Q: The target is Caspase-3, with this sequence: LENTENGICKTTEEMDWNSSKSEASDPYRYKMDYPCIGTCVVINNKNFHQKTGMGTRNGTDVDAASVANTFKKLGYKVKILNDQTVAQMKKLLLDASKEDHKKNASFVCVMLSHGDEGVIYGTDGCEKFDTLVQCFKGNHCKGLVGKPKLFFIQVSSLWQSTAPGSYRRCVRCWSATVGSWI

The starting minibinder is: MSIDITVELRDNEDGEPELVSRINGREFIIPANGEISVRVPDRNIRIIADFDDEGDPATVFVFIEEP

A: Every structure and every effect on binding discussed here is computed, not measured.

Q: What happens to binding when the binder carries Thr6 to Glu and Pro67 to Val?

A: Binding probably improves, and this variant becomes the current lead. Glu6 rests against the target's Thr177 as threonine did, while position 67 still has no lasting contact. Binder Val7 gains a backbone hydrogen bond with Thr177, which may secure the first strand, but neither substitution can be credited alone.

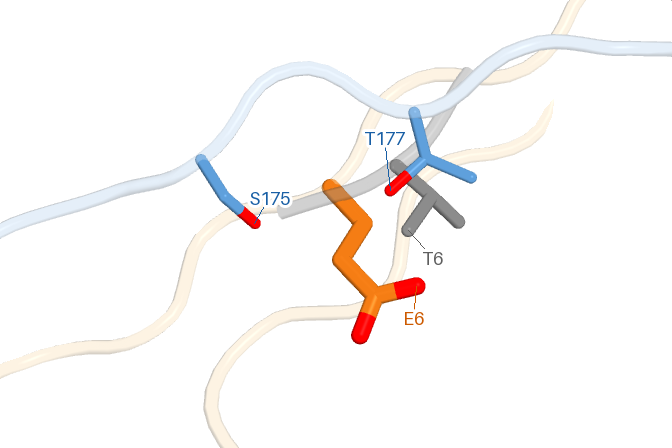
Thr6 to Glu near target Ser175 and Thr177, with the old side chain gray, the new one orange and target residues blue. Throughout, dashed lines are the polar contacts of just the one model drawn; only those that persist from model to model count as bonds in the text.

Q: Would you expect Leu9 to Ile with Pro17 to Arg to loosen the binder's hold?

A: No, the predicted hold is about the same, so the lead stays. Residue 9 moves from the target's Tyr30 to Trp181, and Arg17 takes up Tyr30. Binder Glu66 loses its contact with target Ser156, so gains and losses may cancel.

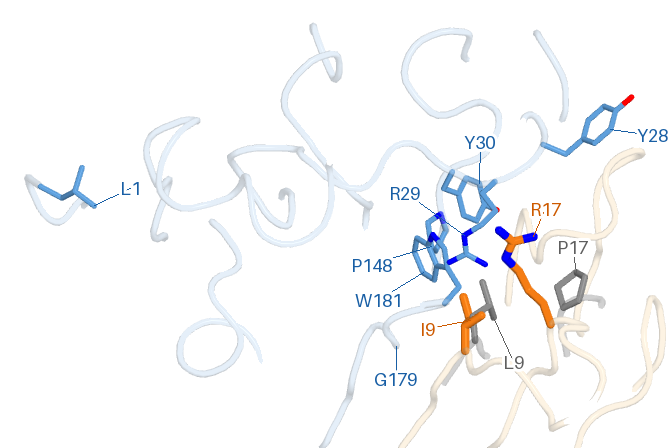
Leu9 to Ile and Pro17 to Arg, with target Tyr30, Pro148 and Trp181.

Q: How would you characterise Ser2 to Glu together with Leu9 to Ile?

A: Favourable: predicted binding improves, and both are kept. Ser2 only grazed the target's Cys173, whereas Glu2 lies against it and Arg172, whose positive charge may suit an acid. Ile9 trades target Tyr30 for Pro148, a compact nonpolar partner for a branched side chain. Either change could be responsible.

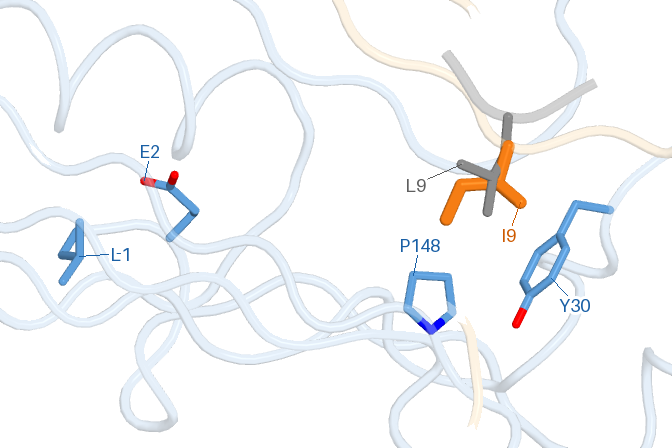
Leu9 to Ile, with target Tyr30 and Pro148.

Q: Tell me plainly whether Glu8 to Gly helps or harms.

A: It harms predicted binding and is dropped. Glu8 lies against the target's Ser180 and hydrogen-bonds to the backbone of Trp181. Glycine loses both contacts and merely brushes target Trp17. Its flexibility may also unsettle the strand, since binder Glu6 loses a backbone bond to target Ser175.

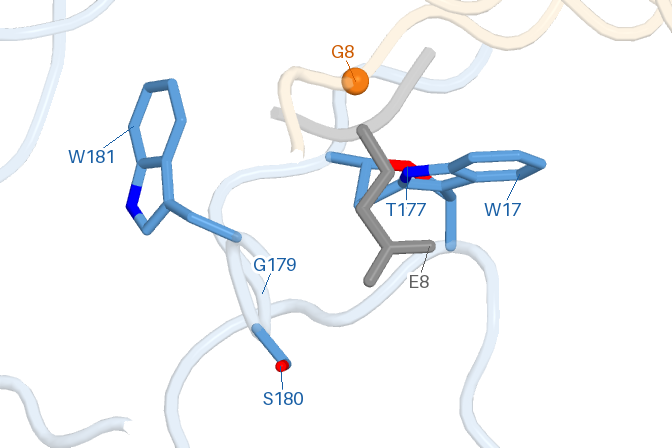
Glu8 to Gly, with target Trp17, Ser180 and Trp181.

Q: What happens with Asp4 to Glu, Arg43 to Tyr and Pro57 to Asp?

A: Binding probably improves, and all three enter the lead. Asp57 replaces proline's contact with target Gly146 by a salt bridge to Lys149. Tyr43 lies against target Arg172 and hydrogen-bonds to it, where the old arginine only skimmed the surface. Residue 4 remains marginal, so the other two seem likelier contributors, though neither is isolated.

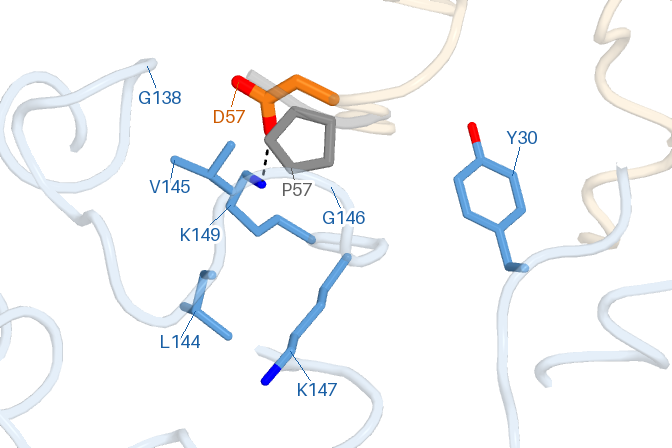
Pro57 to Asp, with target Gly146 and Lys149.

Q: Would Asp57 to Asn with Glu65 to Arg loosen the hold?

A: No, the modelled hold is essentially unchanged, and neither is kept. Neutral Asn57 gives up the salt bridge but hydrogen-bonds to the target's Lys149 and Gly146 backbone, which may compensate. Arg65 keeps target Val155 and adds Asp116, while binder Glu66 loses hydrogen bonds to target Gln154 and Gln160.

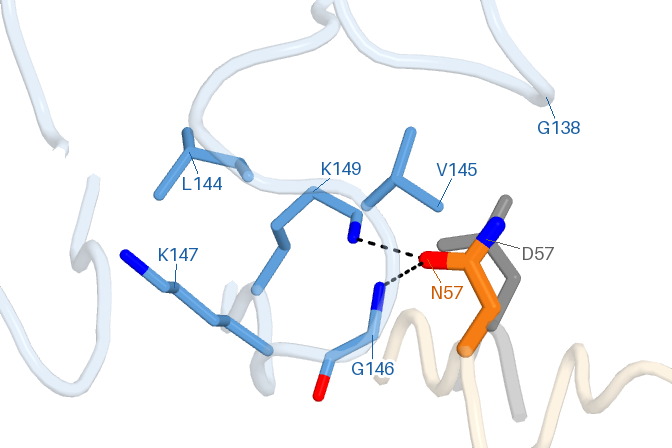
Asp57 to Asn, with target Val145, Gly146 and Lys149.

Q: Characterise the effect of Asp11 to Leu.

A: Neutral: computed binding stays level, and the lead stands. Asp11 sits against the target's Tyr28, while leucine only just reaches Ile182. This suggests that the Tyr28 contact contributes little.

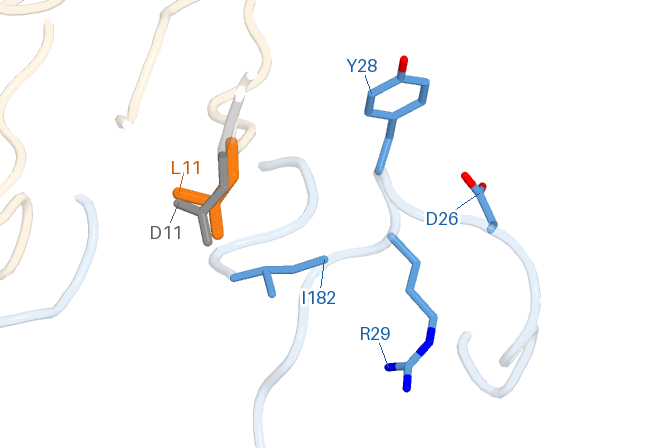
Asp11 to Leu, with target Tyr28 and Ile182.

Q: Do Ile3 to Asn and Glu6 to Arg help or harm?

A: Neither, really, in the prediction, so they are left behind. Polar Asn3 only brushes the target's Trp174, which isoleucine lay against, and Arg6 loses a faint contact with Thr177. These binder side chains appear to carry little of the interface.

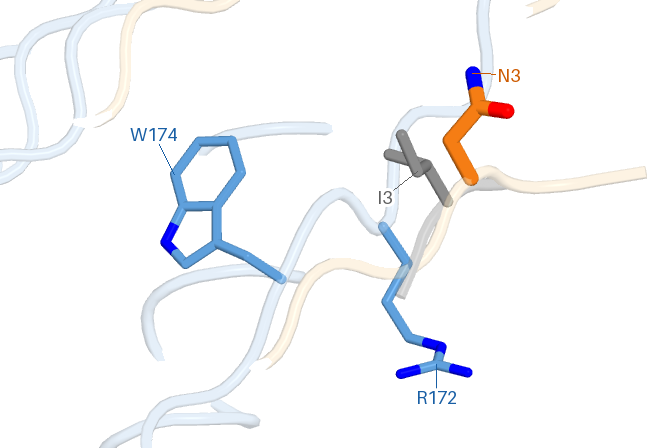
Ile3 to Asn, with target Arg172 and Trp174.

Q: What happens when the binder carries Arg10 to Trp and Glu66 to Ala?

A: Binding probably deteriorates sharply, and the variant is discarded. Glu66 makes a salt bridge with the target's Arg57, hydrogen-bonds to Gln154 and Gln160, and touches Ser156. Alanine retains only the backbone bond to target Val155. Trp10 meets target Ile182 more fully than arginine did, so the lost polar network is the likelier cause, though the substitutions are not separated.

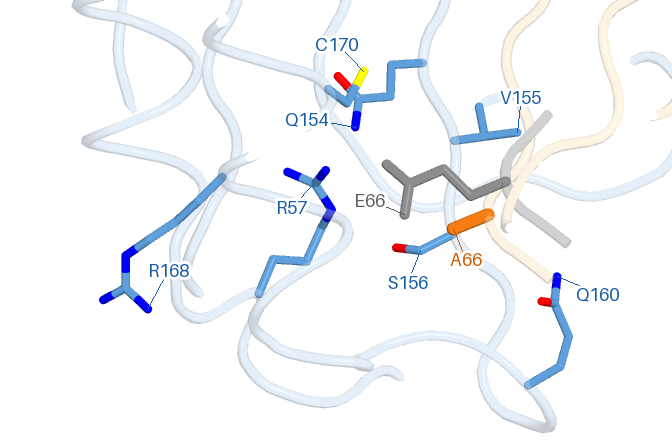
Glu66 to Ala, with target Arg57, Gln154, Val155, Ser156 and Gln160.

Q: Would you expect Ala58 to Ile to loosen the hold?

A: No, it is predicted to tighten it, and this becomes the current lead. Residue 58 keeps its backbone bond with the target's Lys149 but leaves Tyr30 for Gly146 and Pro148. Binder Asp56 now meets target Val145, and Asp57 exchanges its salt bridge for a hydrogen bond to the target's Gly138 backbone. Isoleucine favours strands and offers more nonpolar surface, which may seat this stretch against the target loop.

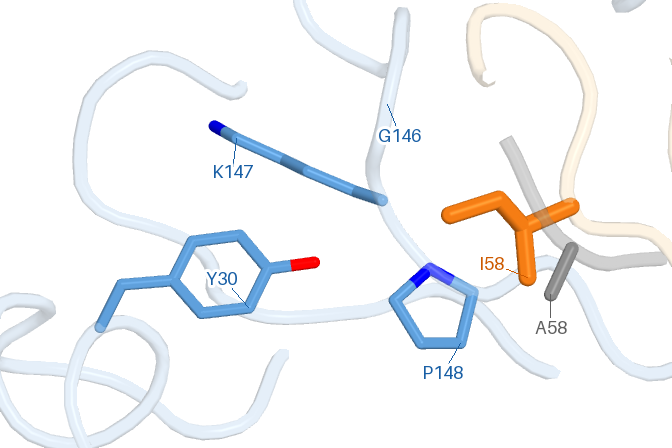
Ala58 to Ile, with target Tyr30, Gly146 and Pro148.

Q: How would you characterise Ile5 to Tyr with Phe61 to Leu?

A: Strongly unfavourable: predicted binding suffers badly, and the lead is retained. Ile5 has no stable contact, whereas Tyr5 reaches the target's Phe152 and bonds through its backbone to Thr177. However, Leu61 loses target Phe129, and binder Ile9 and Asp56 come away from the loop spanning Val145 to Pro148. Either added bulk at 5 or the missing ring at 61 might disturb the fit.

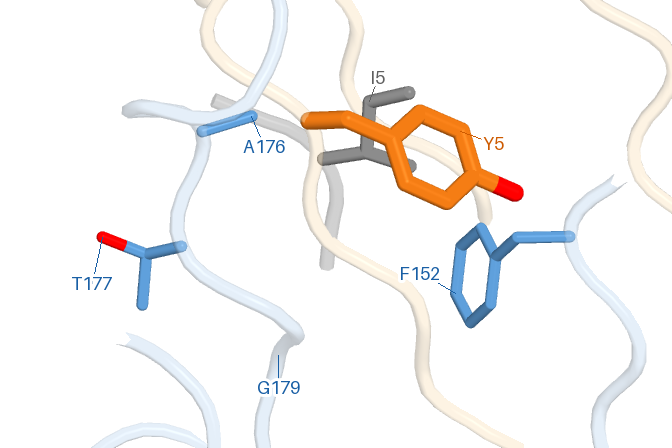
Ile5 to Tyr, with target Phe152 and Thr177.

Q: Does Phe61 to Leu help or harm when paired with Val67 to Asp?

A: Neither, really: predicted binding is level, and the lead stays. Here Leu61 touches both target Phe129 and Phe151, as phenylalanine does. Asp67 grazes target Gln160, where valine had no regular partner. Leucine thus seems tolerable, which points to Tyr5, or its combination with Leu61, as the previous variant's problem.

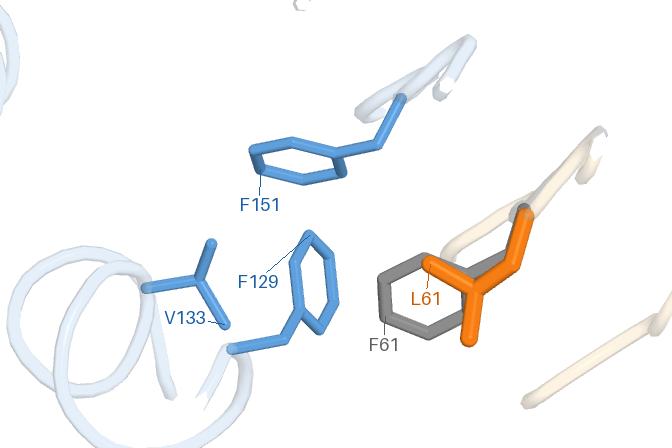
Phe61 to Leu, with target Phe129, Val133 and Phe151.

Q: What happens with Ile5 to Phe, Arg10 to Ala and Phe63 to Gln?

A: Binding probably deteriorates greatly, and none is kept. Phe63 covers the target's nonpolar Phe129 and Ile153, while glutamine turns to Val155 and the Asp116 backbone. Phe5 reaches target Phe152, and residue 10 stays unengaged. The binder shifts, and Glu66 loses its salt bridge. Lost hydrophobic contact at 63 and another ring at 5 are both plausible causes.

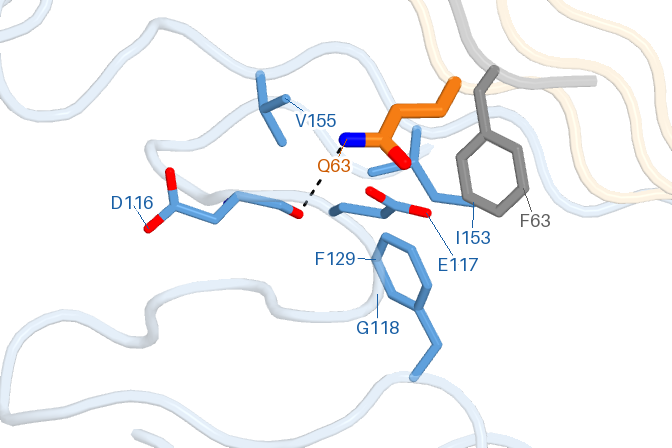
Phe63 to Gln, with target Asp116, Phe129, Ile153 and Val155.

Q: Would Ile58 to Leu loosen the hold?

A: Yes, the predicted hold loosens a great deal, so isoleucine stays. Leucine keeps the backbone bond to the target's Lys149 but leaves Gly146 and Pro148 for Tyr30. Binder Asp56 detaches from that loop, although Asp57 regains its salt bridge. The two side chains are equal in size, so isoleucine's branching next to the backbone probably matters.

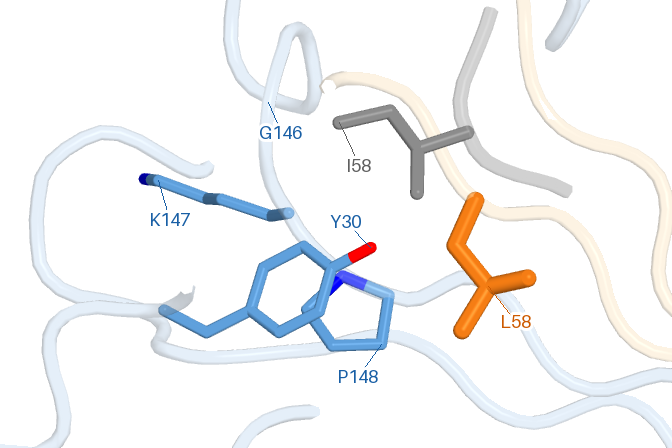
Ile58 to Leu, with target Tyr30, Gly146 and Pro148.

Q: Characterise the effect of Ile9 to Leu.

A: Unfavourable: computed binding suffers, and Ile9 remains. Leucine swaps the target's Pro148 for Tyr30, while binder Asp56 and Ile58 lose contacts at target Val145 and Gly146. This lone reversal suggests that Ile9 helps hold the binder against that loop.

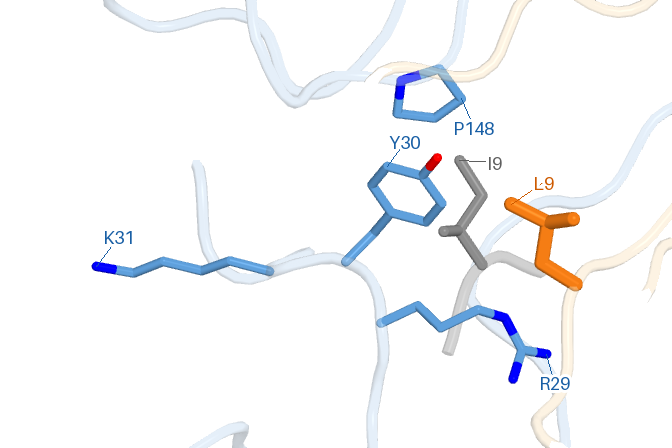
Ile9 to Leu, with target Tyr30 and Pro148.

Q: Do Ile58 to Gly and Phe61 to Tyr help or harm?

A: They harm predicted binding and are dropped. Gly58 makes backbone hydrogen bonds with the target's Lys149 and Tyr30 but has no side chain to cover Gly146 and Pro148. The binder changes position, and its Ile9 and Asp56 lose the loop. Tyr61 preserves the contacts with target Phe129 and Phe151, making glycine the likelier cause.

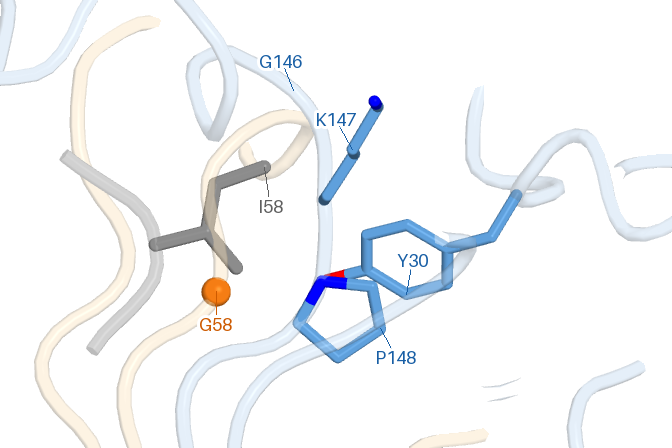
Ile58 to Gly, with target Tyr30, Gly146 and Pro148.

Q: What happens with Asp57 to Ser and Ile64 to Val?

A: Binding probably deteriorates, and the lead is unchanged. Val64 keeps isoleucine's contacts along the target's Ile153 to Val155. Ser57 leaves target Lys137 and Gly138 for Gly146 and Lys149, the binder shifts, and its Asp56 and Ile58 lose loop contacts. Removing an acid near two lysines may be responsible, though the smaller valine could contribute.

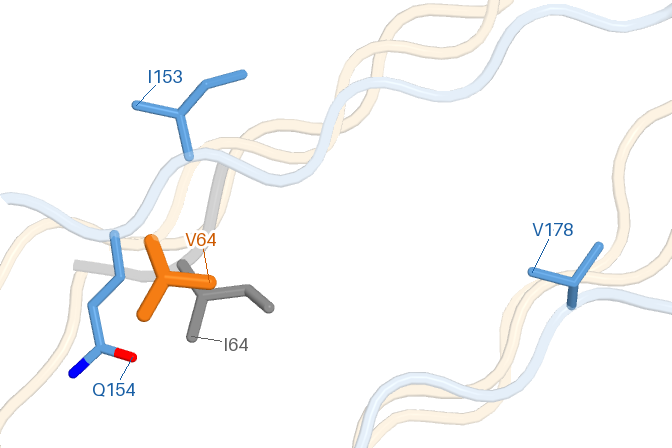
Ile64 to Val, with target Ile153, Gln154 and Val178.

Q: Which design comes out best overall?

A: The lead established by Ala58 to Ile, which is predicted to bind far better than the start and has a confidently modelled interface. It carries Glu2, Glu4, Glu6, Ile9, Tyr43, Asp57, Ile58 and Val67.

Its sequence is: MEIEIEVEIRDNEDGEPELVSRINGREFIIPANGEISVRVPDYNIRIIADFDDEGDDITVFVFIEEV

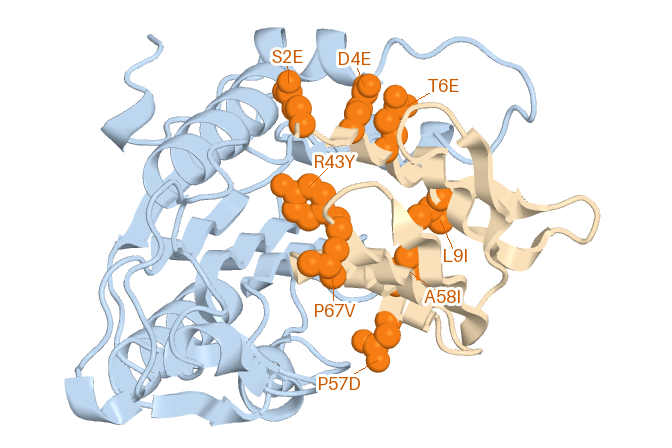
The final complex, with the target pale blue, the binder pale orange and side chains that differ from the start as orange spheres.

Q: What does this target want from a binder?

A: The predictions favour a binder strand, residues 58 to 66, whose backbone pairs with the target's Lys149 to Val155. Along it, hydrophobic side chains at 60 to 63 cover target Phe129 and Leu150 to Ile153. Leucine appears acceptable at 61, while 63 is best left as phenylalanine.

At one end, they favour isoleucine at binder positions 9 and 58, against target Pro148, with Asp56 and Asp57 engaging the neighbouring loop residues. At the other, they favour Glu66, which reaches target Arg57 and Gln154.

The clearest things to avoid are leucine at 9 or 58 and glycine at 8, each of which weakens predicted binding alone. Aromatic rings at 5, serine at 57, glycine at 58, glutamine at 63 and alanine at 66 are also suspect, though each appears only alongside other substitutions.